Engineer: The target is the YopX protein domain-containing protein from Flavobacterium hercynium.

Target sequence: MKKIYFFLDKLLKRVKIRVVSFFEKRIFALKVILKCNNMSLKLDSVKNGKTPDKEVVWIEVTSNTNLKGYALVDKTFDSEEKVSNEFRHVFFFPDVIVEKGDWVAVTTGVGKNKTSSVGGLKFHWIYWQSDKCVWNDAGGDNAWLIKYTIENKIQVPPVINN

Starting nanobody, numbered sequentially along the chain: QVQLVETGGGLVQAGGSLRLSCAASGNTSSINDVGWYRQAPGKQRELVAAILRGDRTGYADSVQGRFTISRDNAKNAVYLQMNSLTPEDTAVYFCNAGGNVFQIVFGTDSYWGQGTQVTVSS

This is the structural model for those sequences.
Amino acid sequence: MKKIYFFLDKLLKRVKIRVVSFFEKRIFALKVILKCNNMSLKLDSVKNGKTPDKEVVWIEVTSNTNLKGYALVDKTFDSEEKVSNEFRHVFFFPDVIVEKGDWVAVTTGVGKNKTSSVGGLKFHWIYWQSDKCVWNDAGGDNAWLIKYTIENKIQVPPVINN
Amino acid sequence: QVQLVETGGGLVQAGGSLRLSCAASGNTSSINDVGWYRQAPGKQRELVAAILRGDRTGYADSVQGRFTISRDNAKNAVYLQMNSLTPEDTAVYFCNAGGNVFQIVFGTDSYWGQGTQVTVSS
């Protein structure tokens, strides 16, 4: 009887060690895969034009996400053709859930946001609501797609004019 | 410039299959995305299948599960395998190619073939 319990106890410990090692290897592999797949939106191209309704920024959805928490920014060159430390225009995306394989089209002009399908390709049509072009600098522009979090916020009182 | 030639159309009985080919020639380095359109008599052209950069595909609801788009980059060719055909699939089929998905979805700044007739008899 005591030899049987000793043998069983050793066998159970060997199985436990193998199971723990297996899960640790799988957790490590999953962490590596997650690091490689952190990008959810890819800036594809910008079509500029003479009017706001003909300017479109095309974005590919590369993993499921919400557009809220992203912004599209226009960063232009200064007078010495260097990228400035200022954003000329900033567009904060609305609360829209998007899925991998979807497309997002940001039109500068005025319109109603909508989702549609063409040929089995899903499109989220988003409108900046500007009456002026954004992507029309003679020296070109830099389009940045940024992801942000709000760490903190405070209220700023209005200026009191007496 | 780019030239697109569709082949593989013809007459087939309902329930049958056809494979369309779209061969591209010329300066094809700017082509990333290809779509198959069809136009039935008296109707507007509609996009029925697309294959994008990275071989991602999309299908109209009317053909999902029956049609398969594929690409052979070595041959500069795109194929549309059409199975379980019905008379409603009767149309001229056009291939359309461009540098991005929007050129093929909106048909702007893109290349078109001359089309191939597909006729499905009952």

Analyst: Every structure and outcome here is predicted, and none comes from measurement.

Engineer: What happens with Y59L/F102N, in CDR2 and CDR3 respectively?

Analyst: Predicted binding is about the same, so the starting design remains the running best. Binder Phe102 packs against the target's Trp58, Trp103 and Phe123, while the small, polar asparagine keeps only Trp58. Binder Val101 also reaches Trp58 now, which may compensate. Leu59 keeps the backbone hydrogen bond to target Gly119 but loses the one to Gly120.

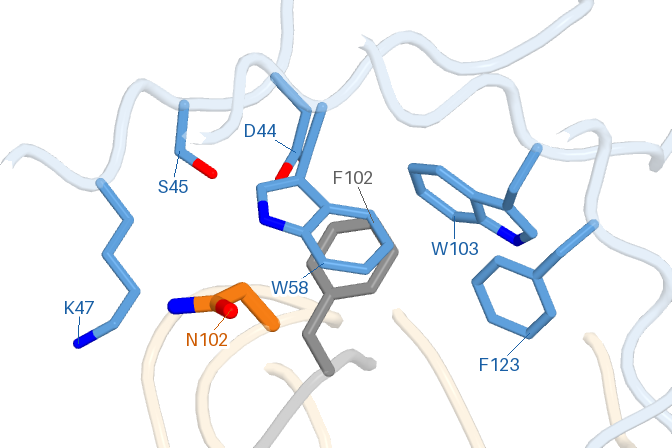
F102N near target Trp58, Trp103 and Phe123, with the old side chain gray, the new one orange and target residues blue. Only one of the repeated predictions is pictured each time, with dashes for its possible hydrogen bonds; some don't hold up in repeat predictions, and the text doesn't count them.

Engineer: And F102W/T108E, both in CDR3?

Analyst: This design is predicted to bind more tightly and becomes the running best. Binder Trp102 gives up the target's Trp103 and Phe123 and lies against its Lys47 and Trp58. Where Thr108 has no steady contact, Glu108 forms a salt bridge with that same lysine. A broad ring beside the lysine's hydrocarbon chain and an acid at its charged tip plausibly suit it, though the swaps' separate shares are unknown.

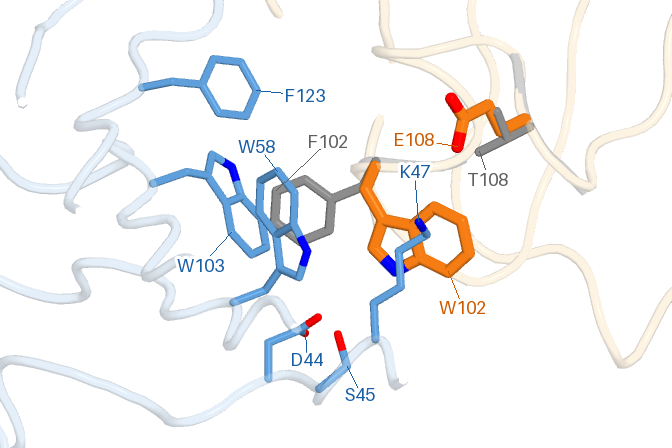
F102W/T108E with target Lys47, Trp58, Trp103 and Phe123.

Engineer: What about adding G58V in CDR2 and N100L in CDR3?

Analyst: The calculation favors the pair, making this the running best. Binder Gly58 only grazes the target's loop, whereas valine has a side chain to rest on Gly119 and Leu121. Leu100 settles against target Ser45, which the asparagine merely brushes.

Elsewhere, binder Trp102 gains a hydrogen bond to Ser45, and binder Arg56 and Phe106 reach target Leu121 and Phe123, respectively. The binder's framework Leu47 leaves target Val118 and Gly119, and its Leu52 leaves Trp103. The added packing probably outweighs those losses.

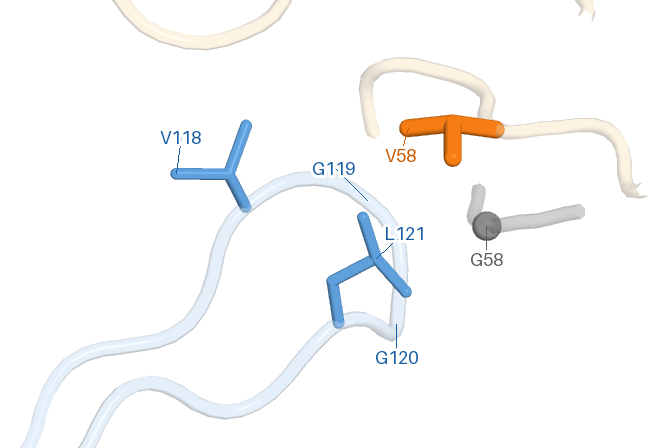
G58V beside target Val118, Gly119, Gly120 and Leu121.

Engineer: How does V58T fare with F106V in CDR3?

Analyst: Predicted binding is much weaker, with no reliable placement on the target. Threonine has valine's shape but would bring a hydroxyl toward target Leu121. Valine at binder position 106 removes the ring that lies against the target's Trp58, Phe123 and Trp125. Either loss of nonpolar surface could be responsible.

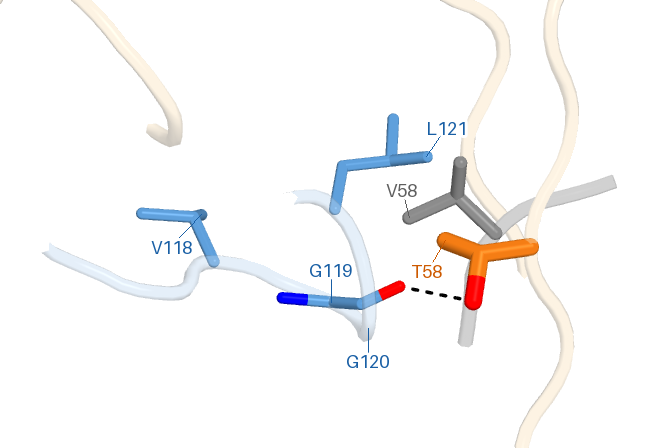
V58T with target Gly119 and Leu121.

Engineer: What do R56T/Y59S do in CDR2?

Analyst: They are strongly disfavored by the calculation, and the binding mode becomes uncertain. Binder Arg56 packs against target Leu121, which a short threonine might not reach. Binder Tyr59 hardly meets target Gly119, so its contacts offer little explanation, although its ring could support the nanobody's own structure.

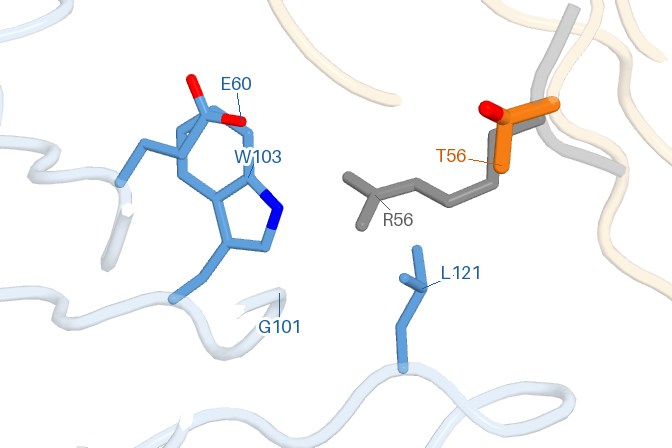
R56T laid onto the running best's pose, near target Glu60, Gly101, Trp103 and Leu121.

Engineer: And the neighboring CDR3 swaps V101I/W102I?

Analyst: Together they are predicted to be very damaging, leaving no trustworthy complex. Binder Val101 touches target Trp103, and isoleucine only lengthens it a little. The larger chemical change is at Trp102, which loses both the flat ring against target Lys47 and Trp58 and the hydrogen bond to Ser45. That is the likelier cause, but it isn't isolated.

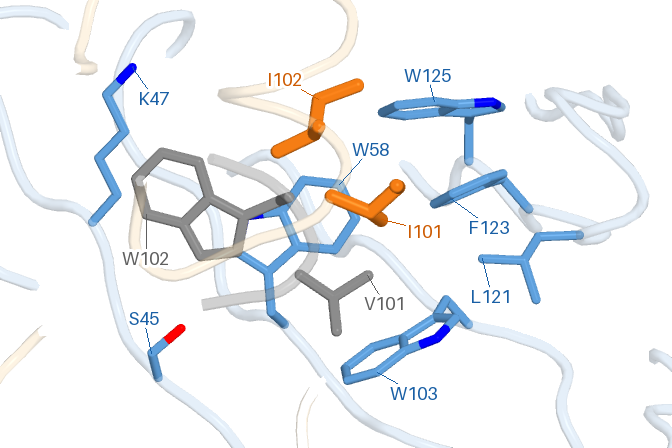
V101I/W102I with target Ser45, Lys47, Trp58 and Trp103.

Engineer: What if V58G/E108T restores those starting residues?

Analyst: The design is predicted to bind far more weakly, and its position is unresolved. Binder Gly58 has no side chain to lay on target Gly119 and Leu121, and Thr108 has no charge to pair with Lys47. The starting design has a defined pose with both residues, so their effect seems to depend on the other swaps.

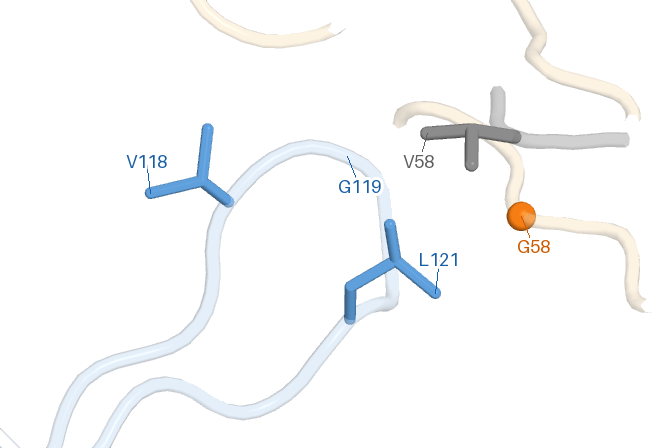
V58G beside target Val118, Gly119 and Leu121.

Engineer: How about W102Y/E108D?

Analyst: The calculation heavily disfavors them and gives no dependable pose. Tyrosine remains aromatic and aspartate remains acidic, but both are smaller than what they replace. Binder Trp102 and Glu108 both engage target Lys47, and the tryptophan also bonds to Ser45, so reach and geometry may matter as much as chemical class.

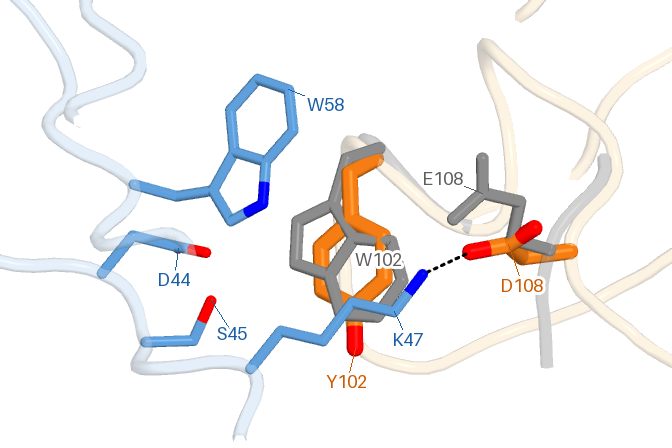
W102Y/E108D with target Asp44, Ser45, Lys47 and Trp58.

Engineer: What comes of R53L in CDR2 with E108Q?

Analyst: Predicted binding is far weaker, and the nanobody adopts a different pose. Binder Arg53 loses its salt bridge to target Asp44, and Glu108 loses its own to Lys47. Leu53 instead packs on the target's Lys54, Val56 and Thr107, with a backbone hydrogen bond to Trp58, while Gln108 finds no steady partner. The charge pairs may help orient the binder.

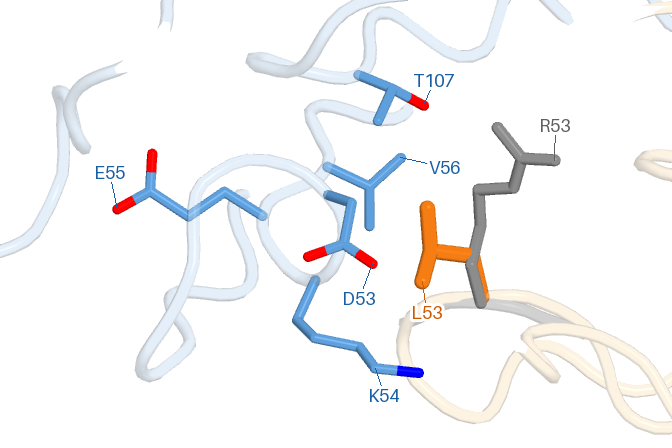
R53L near target Lys54, Val56 and Thr107, with the old binder laid onto the new pose.

Engineer: And V58G/W102F, also a return to starting residues?

Analyst: That combination is predicted to be highly damaging, with no clear binding mode. Binder position 58 again loses the side chain facing target Gly119 and Leu121. Phenylalanine at 102 could still pack, but it lacks the ring NH with which tryptophan can hydrogen bond to target Ser45. The two costs can't be separated.

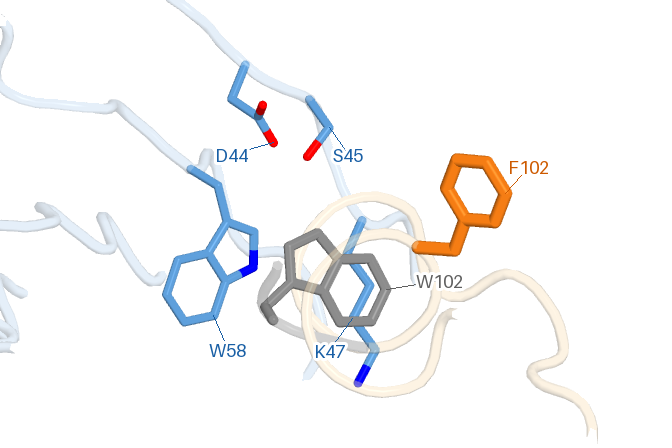
W102F laid onto the running best's pose, near target Ser45, Lys47 and Trp58.

Engineer: What is the outcome for L52I/V58F in CDR2?

Analyst: This design is predicted to bind much more weakly, and the pose shifts. Binder Leu52 only brushes target Leu121, and isoleucine makes no lasting contact. Phe58 keeps Leu121 but loses Gly119, while binder Arg56 leaves Leu121 for a salt bridge with target Glu60. The ring may be too bulky to sit as close to the loop as valine does.

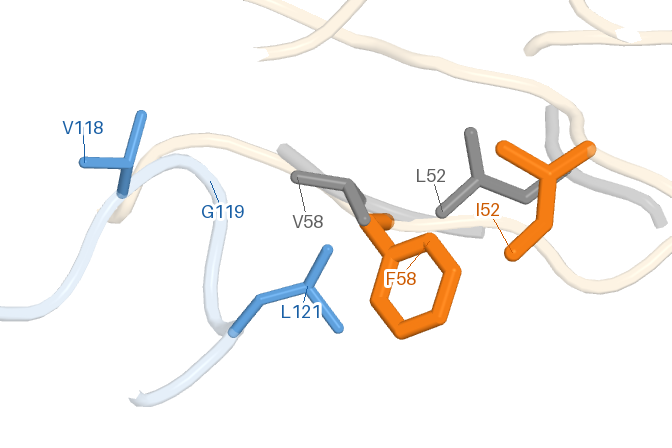
L52I/V58F with target Val118, Gly119 and Leu121.

Engineer: How do G98A/V101M fare in CDR3?

Analyst: Predicted binding is stronger, and this becomes the running best. Binder Val101 packs only on target Trp103, while the longer, flexible methionine reaches Trp58, Trp103, Leu121 and Phe123. That fit to a nonpolar patch is a plausible source of the gain. Binder Arg53 now pairs with target Glu60. Neither Gly98 nor Ala98 makes steady contact, though alanine could help by stiffening the loop.

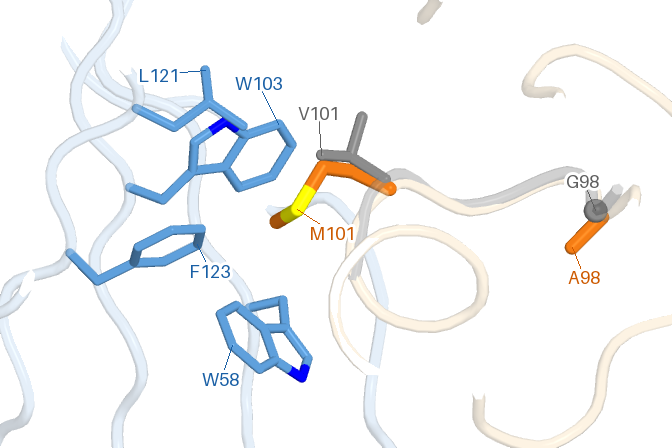
G98A/V101M with target Trp58, Trp103, Leu121 and Phe123.

Engineer: What about R56K/W102H?

Analyst: They are disfavored by the calculation. In the running best, binder Arg56 hydrogen bonds to the backbone of target Gly101 and packs against it and Leu121. Lysine keeps the charge but scarcely touches either, suggesting that arginine's shape matters. Binder His102 holds on to target Trp58 but loses Lys47 and the Ser45 hydrogen bond, perhaps because its ring is smaller.

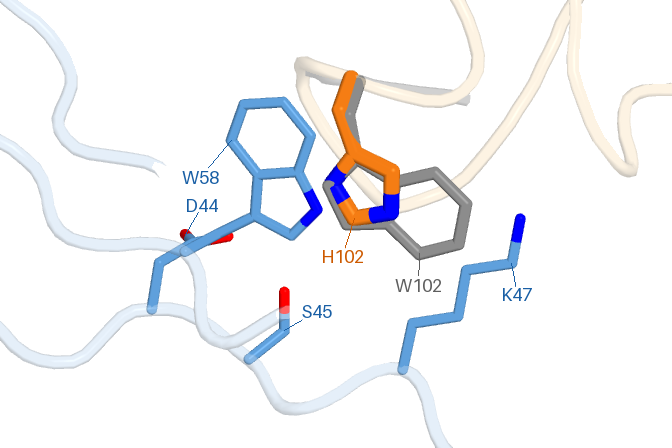
W102H near target Ser45, Lys47 and Trp58.

Engineer: And W102F together with F106V?

Analyst: Predicted binding is much weaker, and no convincing pose emerges. Binder position 102 gives up the side chain that bonds to target Ser45, and 106 gives up the ring against Trp58, Phe123 and Trp125. Both swaps shrink residues touching target Trp58, which may leave that area poorly covered.

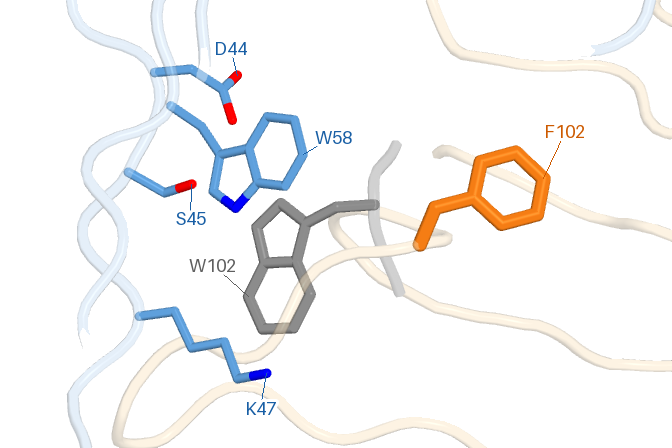
W102F laid onto the running best's pose, with target Asp44, Ser45, Lys47 and Trp58.

Engineer: What happens with V105S/F106W in CDR3?

Analyst: The pair is predicted to be severely damaging, and the placement is uncertain. Serine replaces binder Val105's nonpolar contact with target Val118 with a small polar group. Tryptophan at 106 might crowd the space that phenylalanine occupies beside target Trp58, Phe123 and Trp125. Without a reliable structure, both explanations are tentative.

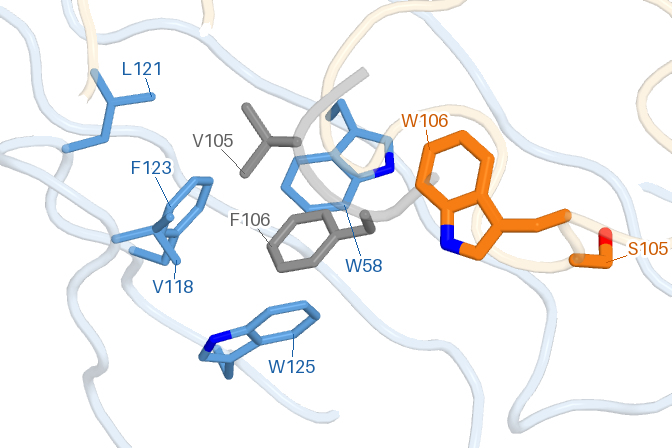
V105S/F106W laid onto the running best's pose, near target Trp58, Val118, Phe123 and Trp125.

Engineer: How does R53S/F106Q do?

Analyst: It is strongly disfavored by the calculation. Binder Ser53 is clear of target Lys42, a like charge near the arginine, but loses the Glu60 salt bridge. Polar Gln106 keeps only target Trp58, leaving Phe123 and Trp125. Binder Arg56 takes over Glu60 at the expense of Gly101 and Leu121, and Tyr59 regains its backbone bond to target Gly119. Those gains apparently fall short of the losses.

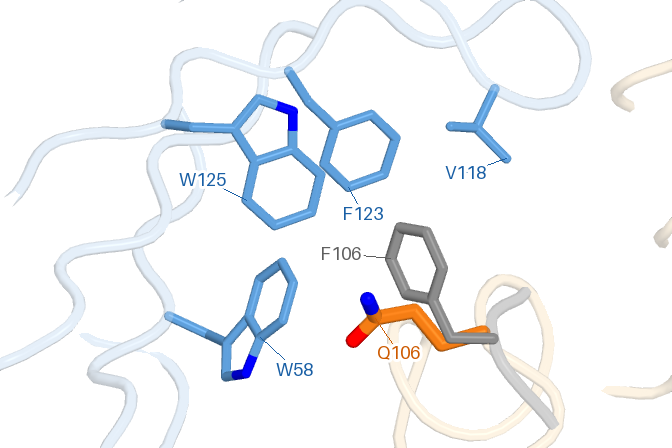
F106Q with target Trp58, Phe123 and Trp125.

Engineer: What about Y59R/L100V?

Analyst: These swaps are predicted to be tolerated, with little change, so the running best stands. Binder Arg59 grazes target Gly119 just as tyrosine does. The shorter Val100 only skims target Asp44 and Ser45, where leucine packs on Ser45. That packing therefore looks dispensable in this setting.

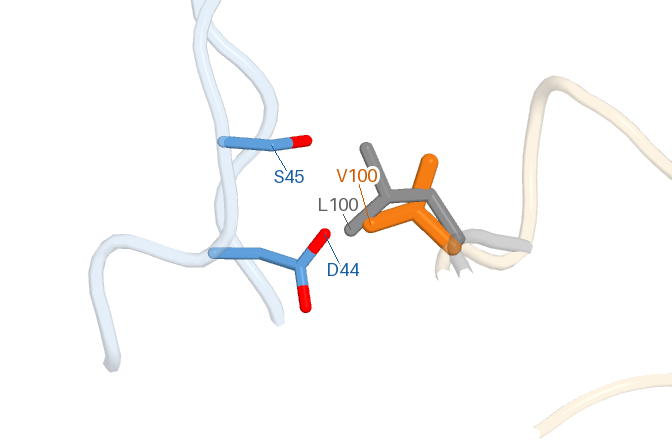
L100V beside target Asp44 and Ser45.

Engineer: And R53D/F106L?

Analyst: This design is predicted to bind far more weakly. Binder Asp53 reverses the charge that pairs with target Glu60 and makes no steady contact. Leu106 keeps target Trp58 and Trp125 but trades Phe123 for Val118. Binder Arg56 also loses its hold on target Gly101 and Leu121. The charge reversal, the missing ring or both could account for the decline.

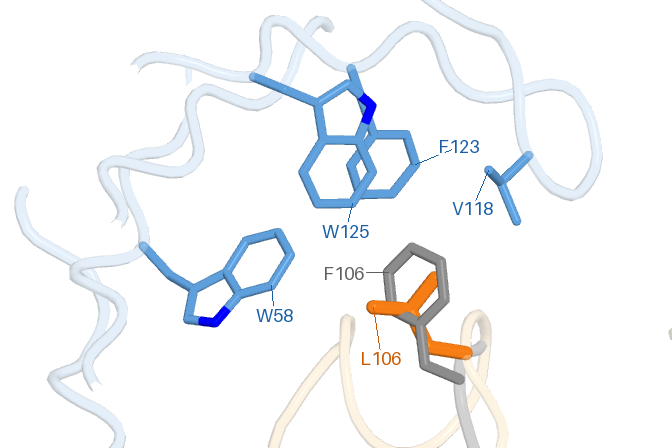
F106L with target Trp58, Val118, Phe123 and Trp125.

Engineer: Which design is best overall?

Analyst: The one carrying G58V/G98A/N100L/V101M/F102W/T108E. Its predicted binding is much stronger than the starting nanobody's, and its interface is modelled with confidence.

Final sequence: QVQLVETGGGLVQAGGSLRLSCAASGNTSSINDVGWYRQAPGKQRELVAAILRGDRTVYADSVQGRFTISRDNAKNAVYLQMNSLTPEDTAVYFCNAAGLMWQIVFGEDSYWGQGTQVTVSS

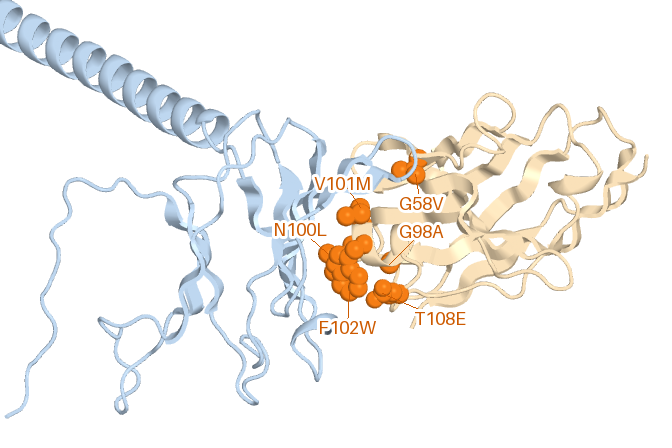
The whole final complex, with the target pale blue, the binder pale orange and side chains that differ from the start as orange spheres.

Engineer: What does this target want from a binder?

Analyst: The predictions favor nonpolar CDR3 side chains over the target's aromatic strand residues. Binder Met101 supplies flexible reach across Trp58, Trp103, Leu121 and Phe123, Phe106 lays a ring against Trp58, Phe123 and Trp125, and Val105 covers Val118. Binder Trp102 offers a broad ring to target Lys47 and Trp58, plus a hydrogen bond to Ser45.

Around that core, they favor a compact nonpolar Val58 on the binder against target Val118, Gly119 and Leu121. They also favor long charged side chains: binder Glu108 for target Lys47, Arg53 for Glu60, and Arg56 for the Gly101 backbone and Leu121. Binder positions 59 and 100 appear more forgiving.

Once these contacts are in place, the predictions argue against shrinking Trp102, replacing Phe106, making Val58 or Val105 polar, changing Val58's size, or shortening or neutralizing the charged residues. Every swap comes paired with another, so each single-position preference remains an inference.